Researcher: The target is a Chlorobiaceae protein, Coenzyme Q-binding protein COQ10 START domain-containing protein: MNLHTKTWVQRLPVPIDVAWDFFSQPGNLARITPPEMMLKAEGGNAGTAIYEGMKLNFVLYPFMMIPVRWTTEIMKVSKPDFFEDRQLSGPYEQWYHRHLFRDIEGGTEMTDIVEYALPFDLFGEVVEALIVGPRLDEVFEYRRCRVAEILGEMASETR

The starting nanobody, numbered sequentially along its chain, is: EVQLVESGGGLVQPGGSLRLSCAASGFTFSRYDMAWFRQAPGKEREFVAESVNEYYIDYGASVVGRFTMSRDDSKNTVYLQMNSLRAEDTAVYYCAAARYYYGKPEYDYWGQGTLVTVSS

Computed backbone of the complex, before any changes:
Amino acid sequence: MNLHTKTWVQRLPVPIDVAWDFFSQPGNLARITPPEMMLKAEGGNAGTAIYEGMKLNFVLYPFMMIPVRWTTEIMKVSKPDFFEDRQLSGPYEQWYHRHLFRDIEGGTEMTDIVEYALPFDLFGEVVEALIVGPRLDEVFEYRRCRVAEILGEMASETR
Amino acid sequence: EVQLVESGGGLVQPGGSLRLSCAASGFTFSRYDMAWFRQAPGKEREFVAESVNEYYIDYGASVVGRFTMSRDDSKNTVYLQMNSLRAEDTAVYYCAAARYYYGKPEYDYWGQGTLVTVSS
């Protein structure tokens, strides 16, 4: 089984509680997910705070052609420092997502760490390298841009 | 110039249906959350529905299961299909457009409203 890890870091010009409140509300996921993925929540509520054991059901089209049902379980919540979730049911063999928040000068540093594995052995390596990995990079780049529009961008640091 | 123009309001009997439309112009429609609010006489404005994009829509508790919001970004238009109407749905219905500023939603633009009356 080939476990892959991807990490994204983004600095935000808002207090940690503001960042926490945005990312810990499942309804906000739609605001930062590429619209061609057609993300729909089943039974979710805007403004509902996450809690350990909470299950979130989604339908989405990762490649615009076949709907995928995805159930996420919230595993750990330590406000305002981090929360973690995993795929309970979905297209991956394994999917674990850590959301980390850290106070920094002028704002908050948000870190996404995703650990995932595909269900196929050797073919999974090719599919990951050519399809899944690059698609995840696209999705998180869209997320980064939308987060910057919604929460703001920190000024570039000058040495 | 930004404009939001609602239409489709009117008089309807309890249990009936209406479809509202809101035509938008003067801003980058795809960059905005679009929403429906309503205000009954003597009451505060109430959230009805919000469309983040064509596929993700949230509803207020009082209308979930009865109202369906949709959004057509190619036509800069939002719709509200209201079914199983009740007397308490009588209100002026407003279309609004929101963006977020530092994590907080700001409703930058509002329409003039369209009256919906549910009465026998």

Modeller: All structures and outcomes here are computed rather than measured, with binding changes reflecting how a model rates each variant's predicted interface.

Researcher: What does R31F+V52F do to the binder?

Modeller: Binder R31, in CDR1, forms a salt bridge with target E149, while V52, in CDR2, rests against target A30 and R31. The calculation disfavors the pair, so the starting design remains our reference. No reliable pose emerges, and either lost charge or added bulk could be responsible.

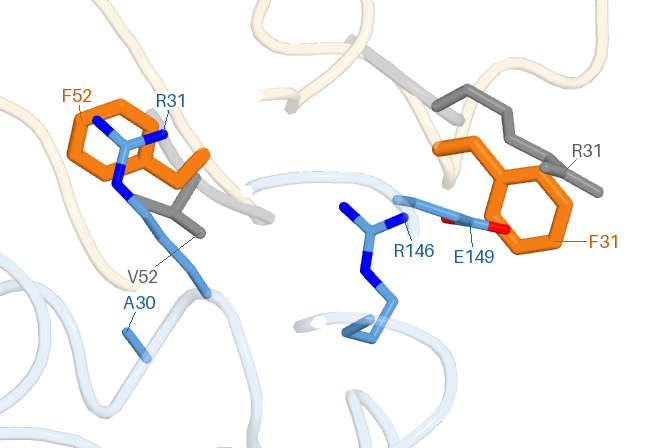
R31F+V52F near target A30, R31, R146 and E149, with old side chains gray, new ones orange and target residues blue. Throughout, dashed lines are the polar contacts of just the one model drawn; the text counts only contacts that most of the models share.

Researcher: And D58Y, in CDR2?

Modeller: The aspartate lies against target loop residue A46. Tyrosine is expected to hurt. The binder's placement becomes uncertain, perhaps because the ring is too large here.

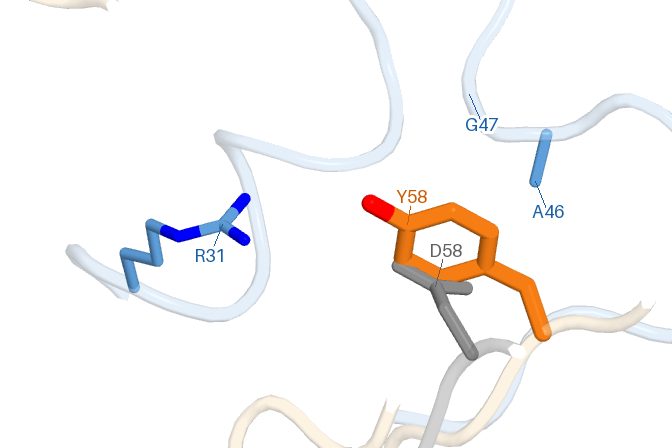
D58Y with target R31, A46 and G47.

Researcher: What about its neighbor, I57K?

Modeller: I57 has no consistent contact with the target. This variant is favored and becomes the reference. Lysine makes no steady contact either, but binder Y56 now reaches target K40, so the benefit may be indirect.

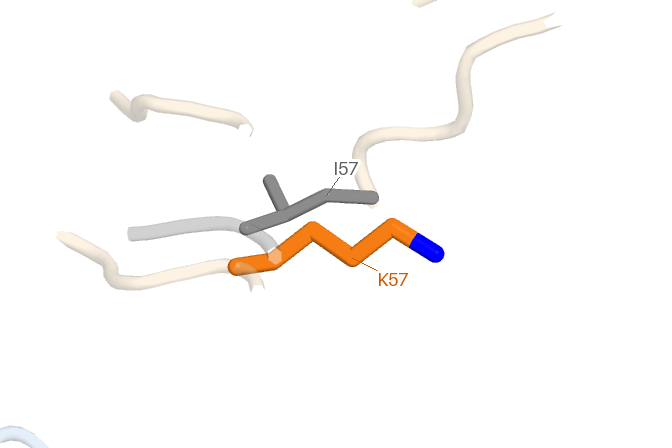
I57K, with no target residue close enough to show.

Researcher: How does G103R fare in CDR3?

Modeller: The glycine makes a backbone-to-backbone hydrogen bond with target I150. Arginine is disfavored. The pose shifts, leaving it grazing target V18 and D21. Despite new contacts elsewhere, the salt bridges from binder R31 to target E149 and binder E50 to target R31 disappear. A long side chain may not fit where the backbones meet.

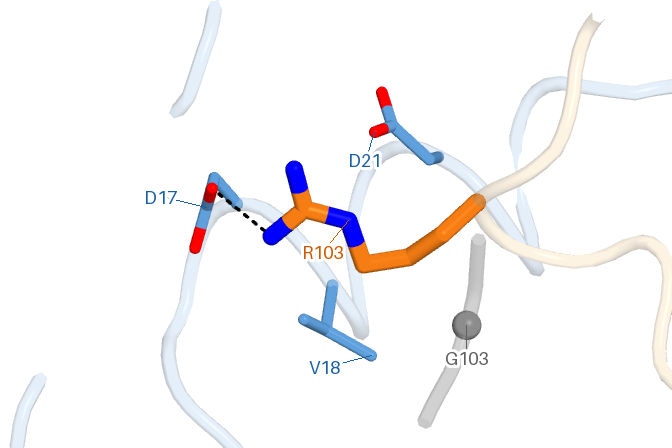
G103R with target D17, V18 and D21.

Researcher: What happens with R31P+N53S?

Modeller: Binder R31 pairs with target E149, and N53, in CDR2, just brushes target A30. These substitutions are expected to hurt badly, and the model cannot settle on a pose. Proline removes a charge and restricts the backbone, but its effect is inseparable from serine's.

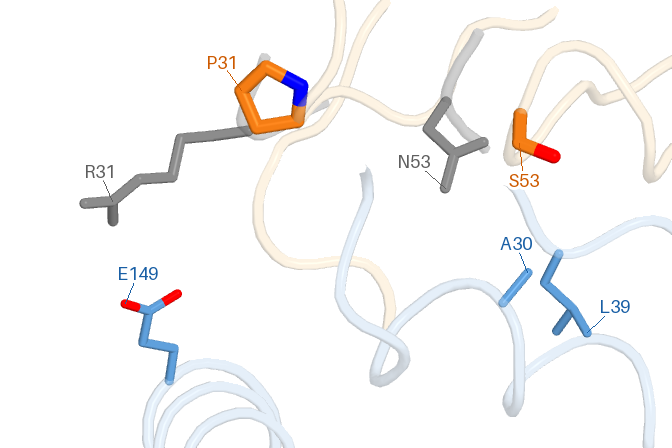
R31P+N53S with target A30, L39 and E149.

Researcher: And R31T alone?

Modeller: This replaces the same partner of target E149, and the calculation strongly disfavors it. Again there is no dependable pose. Arginine's charge or reach seems useful in this reference, which fits all three replacements.

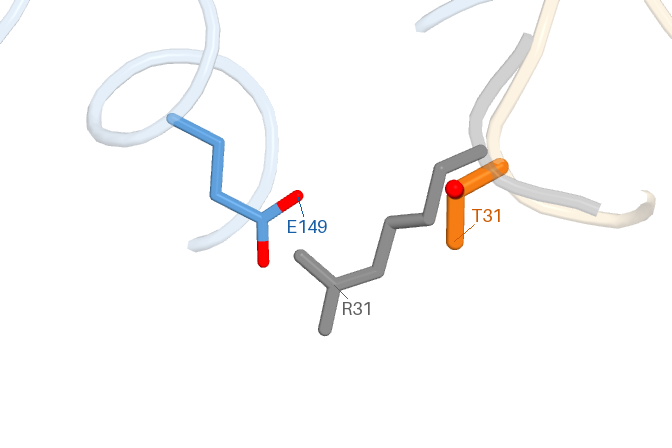
R31T overlaid on the reference pose, beside target E149.

Researcher: What about G103L?

Modeller: The glycine's backbone bonds to target I150. A large loss in binding is predicted, with no trustworthy placement. Both leucine and arginine do worse, suggesting a need for glycine's small size or backbone flexibility.

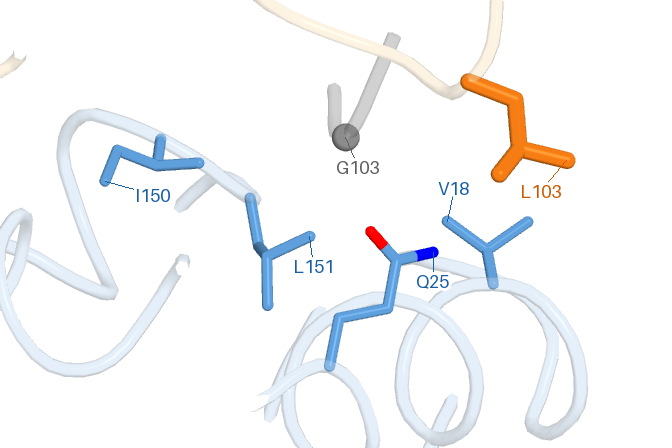
G103L overlaid on the reference pose, near target V18, Q25, I150 and L151.

Researcher: How does D58N+Y102Q compare?

Modeller: D58 now only skims target A46. Y102, in CDR3, lies against target P13, V14 and G152 and shares a backbone hydrogen bond with I150. The pair is favored, giving a new reference.

N58 contacts target G27 and A46 and hydrogen-bonds to G27's backbone, plausibly because an amide can donate a hydrogen bond where aspartate cannot. Q102 keeps only the backbone bond, and binder Y56 gains one to target P26's backbone. Neither substitution can take sole credit. Binder R31 loses its bridge to target E149, so that bridge alone may not explain the earlier results.

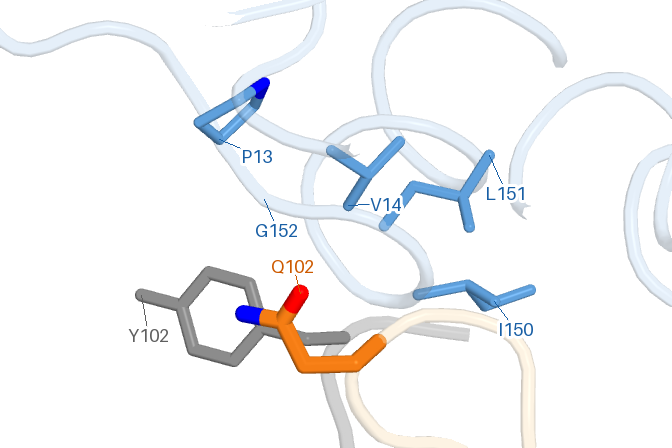
Y102Q with target P13, V14, I150, L151 and G152.

Researcher: What does Y56K do in CDR2?

Modeller: Besides bonding to target P26, the tyrosine nestles among G27, A30, L39, K40 and A41. Lysine is strongly disfavored. The binder adopts another pose, with K56 against target T7 and V9 and bonded to T7's backbone. A flexible, charged chain probably cannot replace a broad ring between helix and loop.

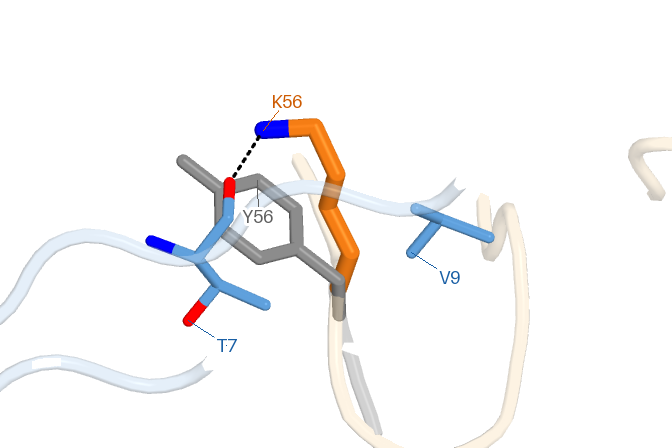
Y56K with target T7 and V9.

Researcher: And D33F+Y100N?

Modeller: D33, in CDR1, forms a salt bridge with target R31. Y100, in CDR3, hydrogen-bonds to that arginine and presses against it, F22 and I150. The combination is expected to hurt greatly and yields no convincing pose. Losing the acid, the large ring or both could explain it.

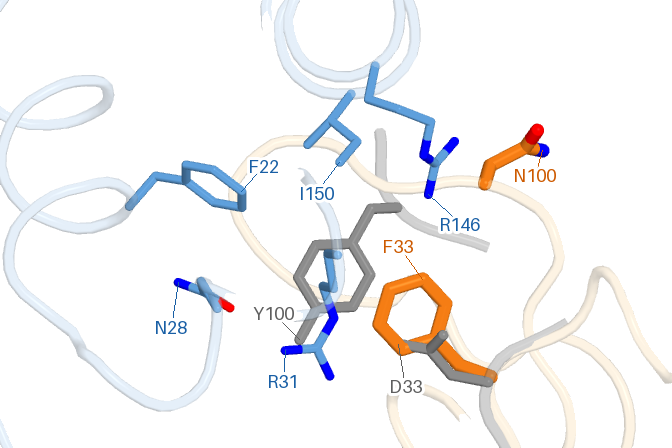
D33F+Y100N overlaid on the reference pose, with target F22, N28, R31, R146 and I150.

Researcher: What about D33N+Y55S?

Modeller: D33 pairs with target R31, and Y55, in CDR2, leans on target M38. The calculation heavily disfavors this variant, leaving its placement unresolved. Asparagine keeps the shape without the charge, hinting that the acid matters, though serine also gives up the ring beside M38.

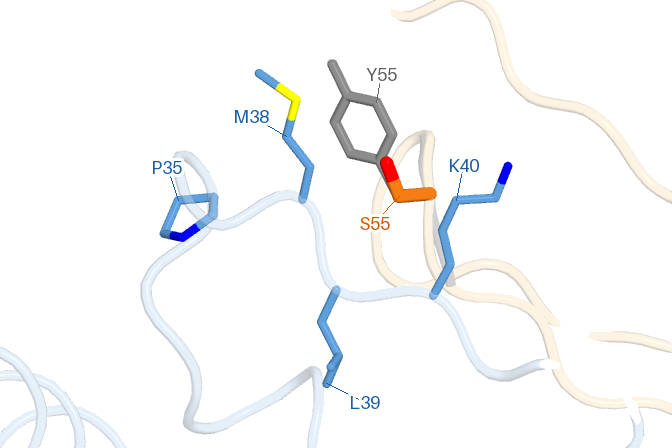
Y55S overlaid on the reference pose, with target P35, M38, L39 and K40.

Researcher: How does N58R+G103A fare?

Modeller: N58 bonds to target G27 and touches A46, while G103 bonds to target I150. These substitutions are expected to hurt severely, and no firm pose is found. Both enlarge positions where bulk was already disfavored, so either could be the cause.

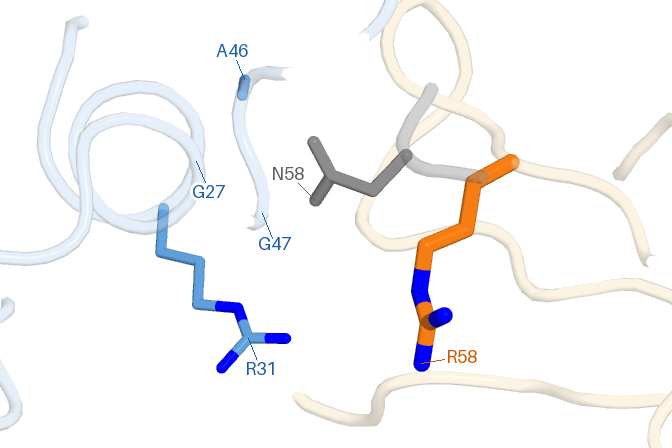
N58R with target G27, R31, A46 and G47.

Researcher: And D33E+Y100W?

Modeller: Both original residues engage target R31, and Y100 also contacts target F22 and I150. The calculation favors this pair, which becomes the reference. E33 retains the salt bridge and also lies against the arginine. W100 touches the same residues as tyrosine, without the hydrogen bond. A longer acid and a broader ring may fit this helical surface more closely.

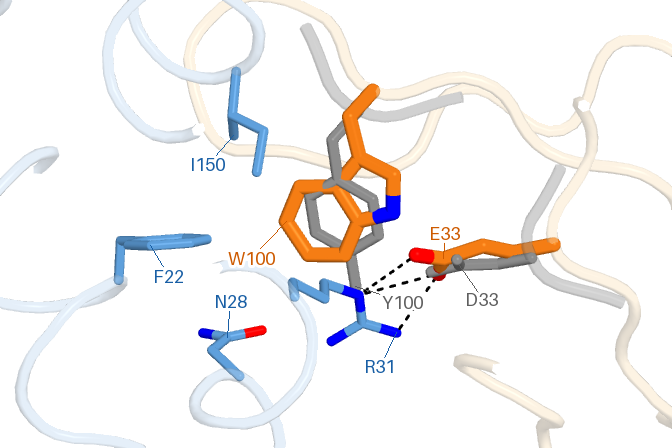
D33E+Y100W with target F22, N28, R31 and I150.

Researcher: What happens with E33D+V52I?

Modeller: E33 bridges to and lies along target R31, while V52 touches target A30 and R31. This variant is disfavored. Aspartate keeps the bridge but loses the packing, and isoleucine keeps valine's partners. That suggests glutamate's length helps, although isoleucine's extra bulk could also hurt.

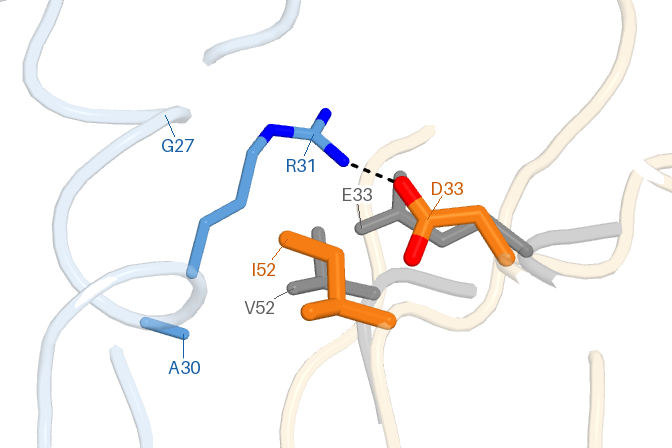
E33D+V52I with target G27, A30 and R31.

Researcher: What about K57M?

Modeller: In this reference, K57's backbone hydrogen-bonds to target N45. Methionine is expected to help and is carried forward. It only grazes target G44 and N45, but binder Y59 gains contact with G44, and framework V64 with target A46. As with lysine, the effect may come through other residues.

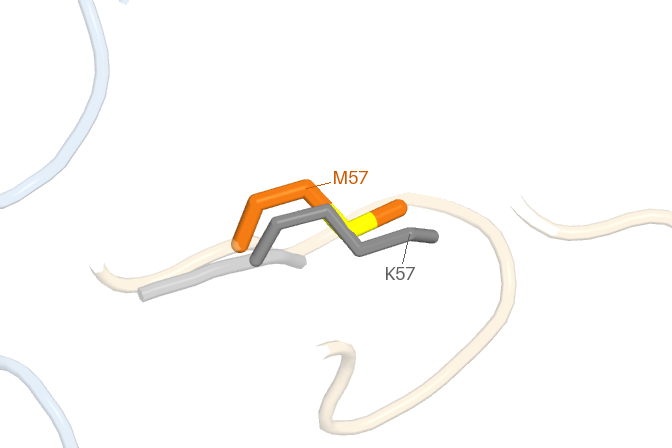
K57M, with no target residue close enough to show.

Researcher: And Y56K+Y59L?

Modeller: Y56 now also reaches target N45 and F58, hydrogen-bonding to N45. Y59, in CDR2, touches target G44 and shares a backbone bond with N45. The calculation strongly disfavors the pair. The pose changes, with K56 again beside target T7 and V9 and L59 lacking any consistent partner. Y56K alone behaved similarly, so leucine's role is unclear.

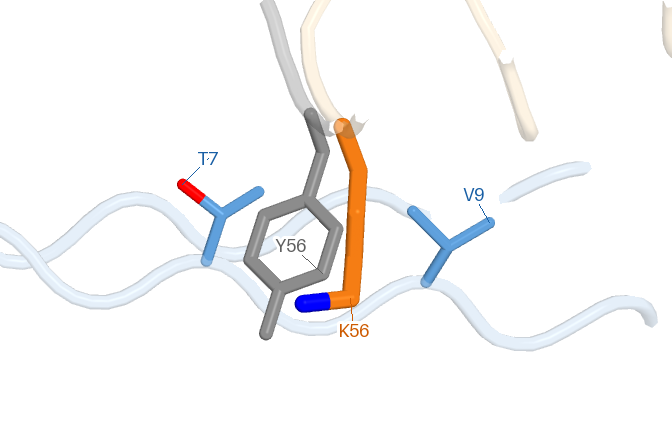
Y56K in the double variant, with target T7 and V9.

Researcher: Which design is best overall?

Modeller: The one carrying D33E+I57M+D58N+Y100W+Y102Q, which is strongly favored over the start and has a confidently predicted interface: EVQLVESGGGLVQPGGSLRLSCAASGFTFSRYEMAWFRQAPGKEREFVAESVNEYYMNYGASVVGRFTMSRDDSKNTVYLQMNSLRAEDTAVYYCAAARWYQGKPEYDYWGQGTLVTVSS

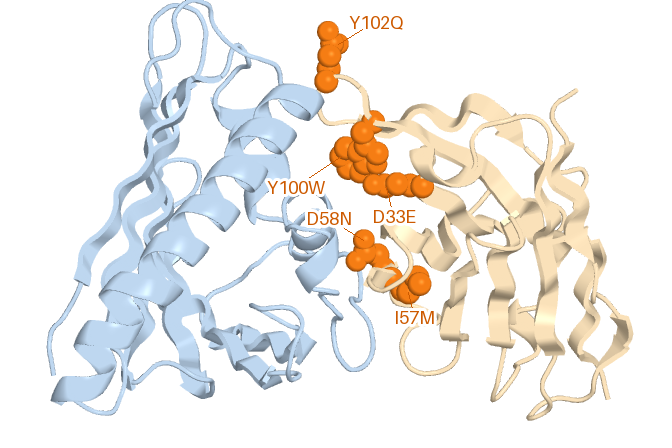
The final complex, with the target pale blue, the binder pale orange and side chains differing from the start as orange spheres.

Researcher: What does this target want from a binder?

Modeller: The predictions favor surrounding target R31 with acids at binder positions 33 and 50, valine at 52 and a large aromatic at 100 that also reaches target F22. They favor tyrosine at binder 56, between the target's helix and loop, with a compact amide at 58 bonding to target G27 and N45. Binder Y55, Y59 and V64 add contacts along the target's loop, and methionine at 57 seems to help indirectly. Binder Q102 and G103 hold target I150 through their backbones.

The calculation argues against lysine at binder 56, bulk at 58, replacing G103 and, at least in the early designs, replacing binder R31. Removing the acid at 33 also looks risky, though that evidence comes only from paired substitutions.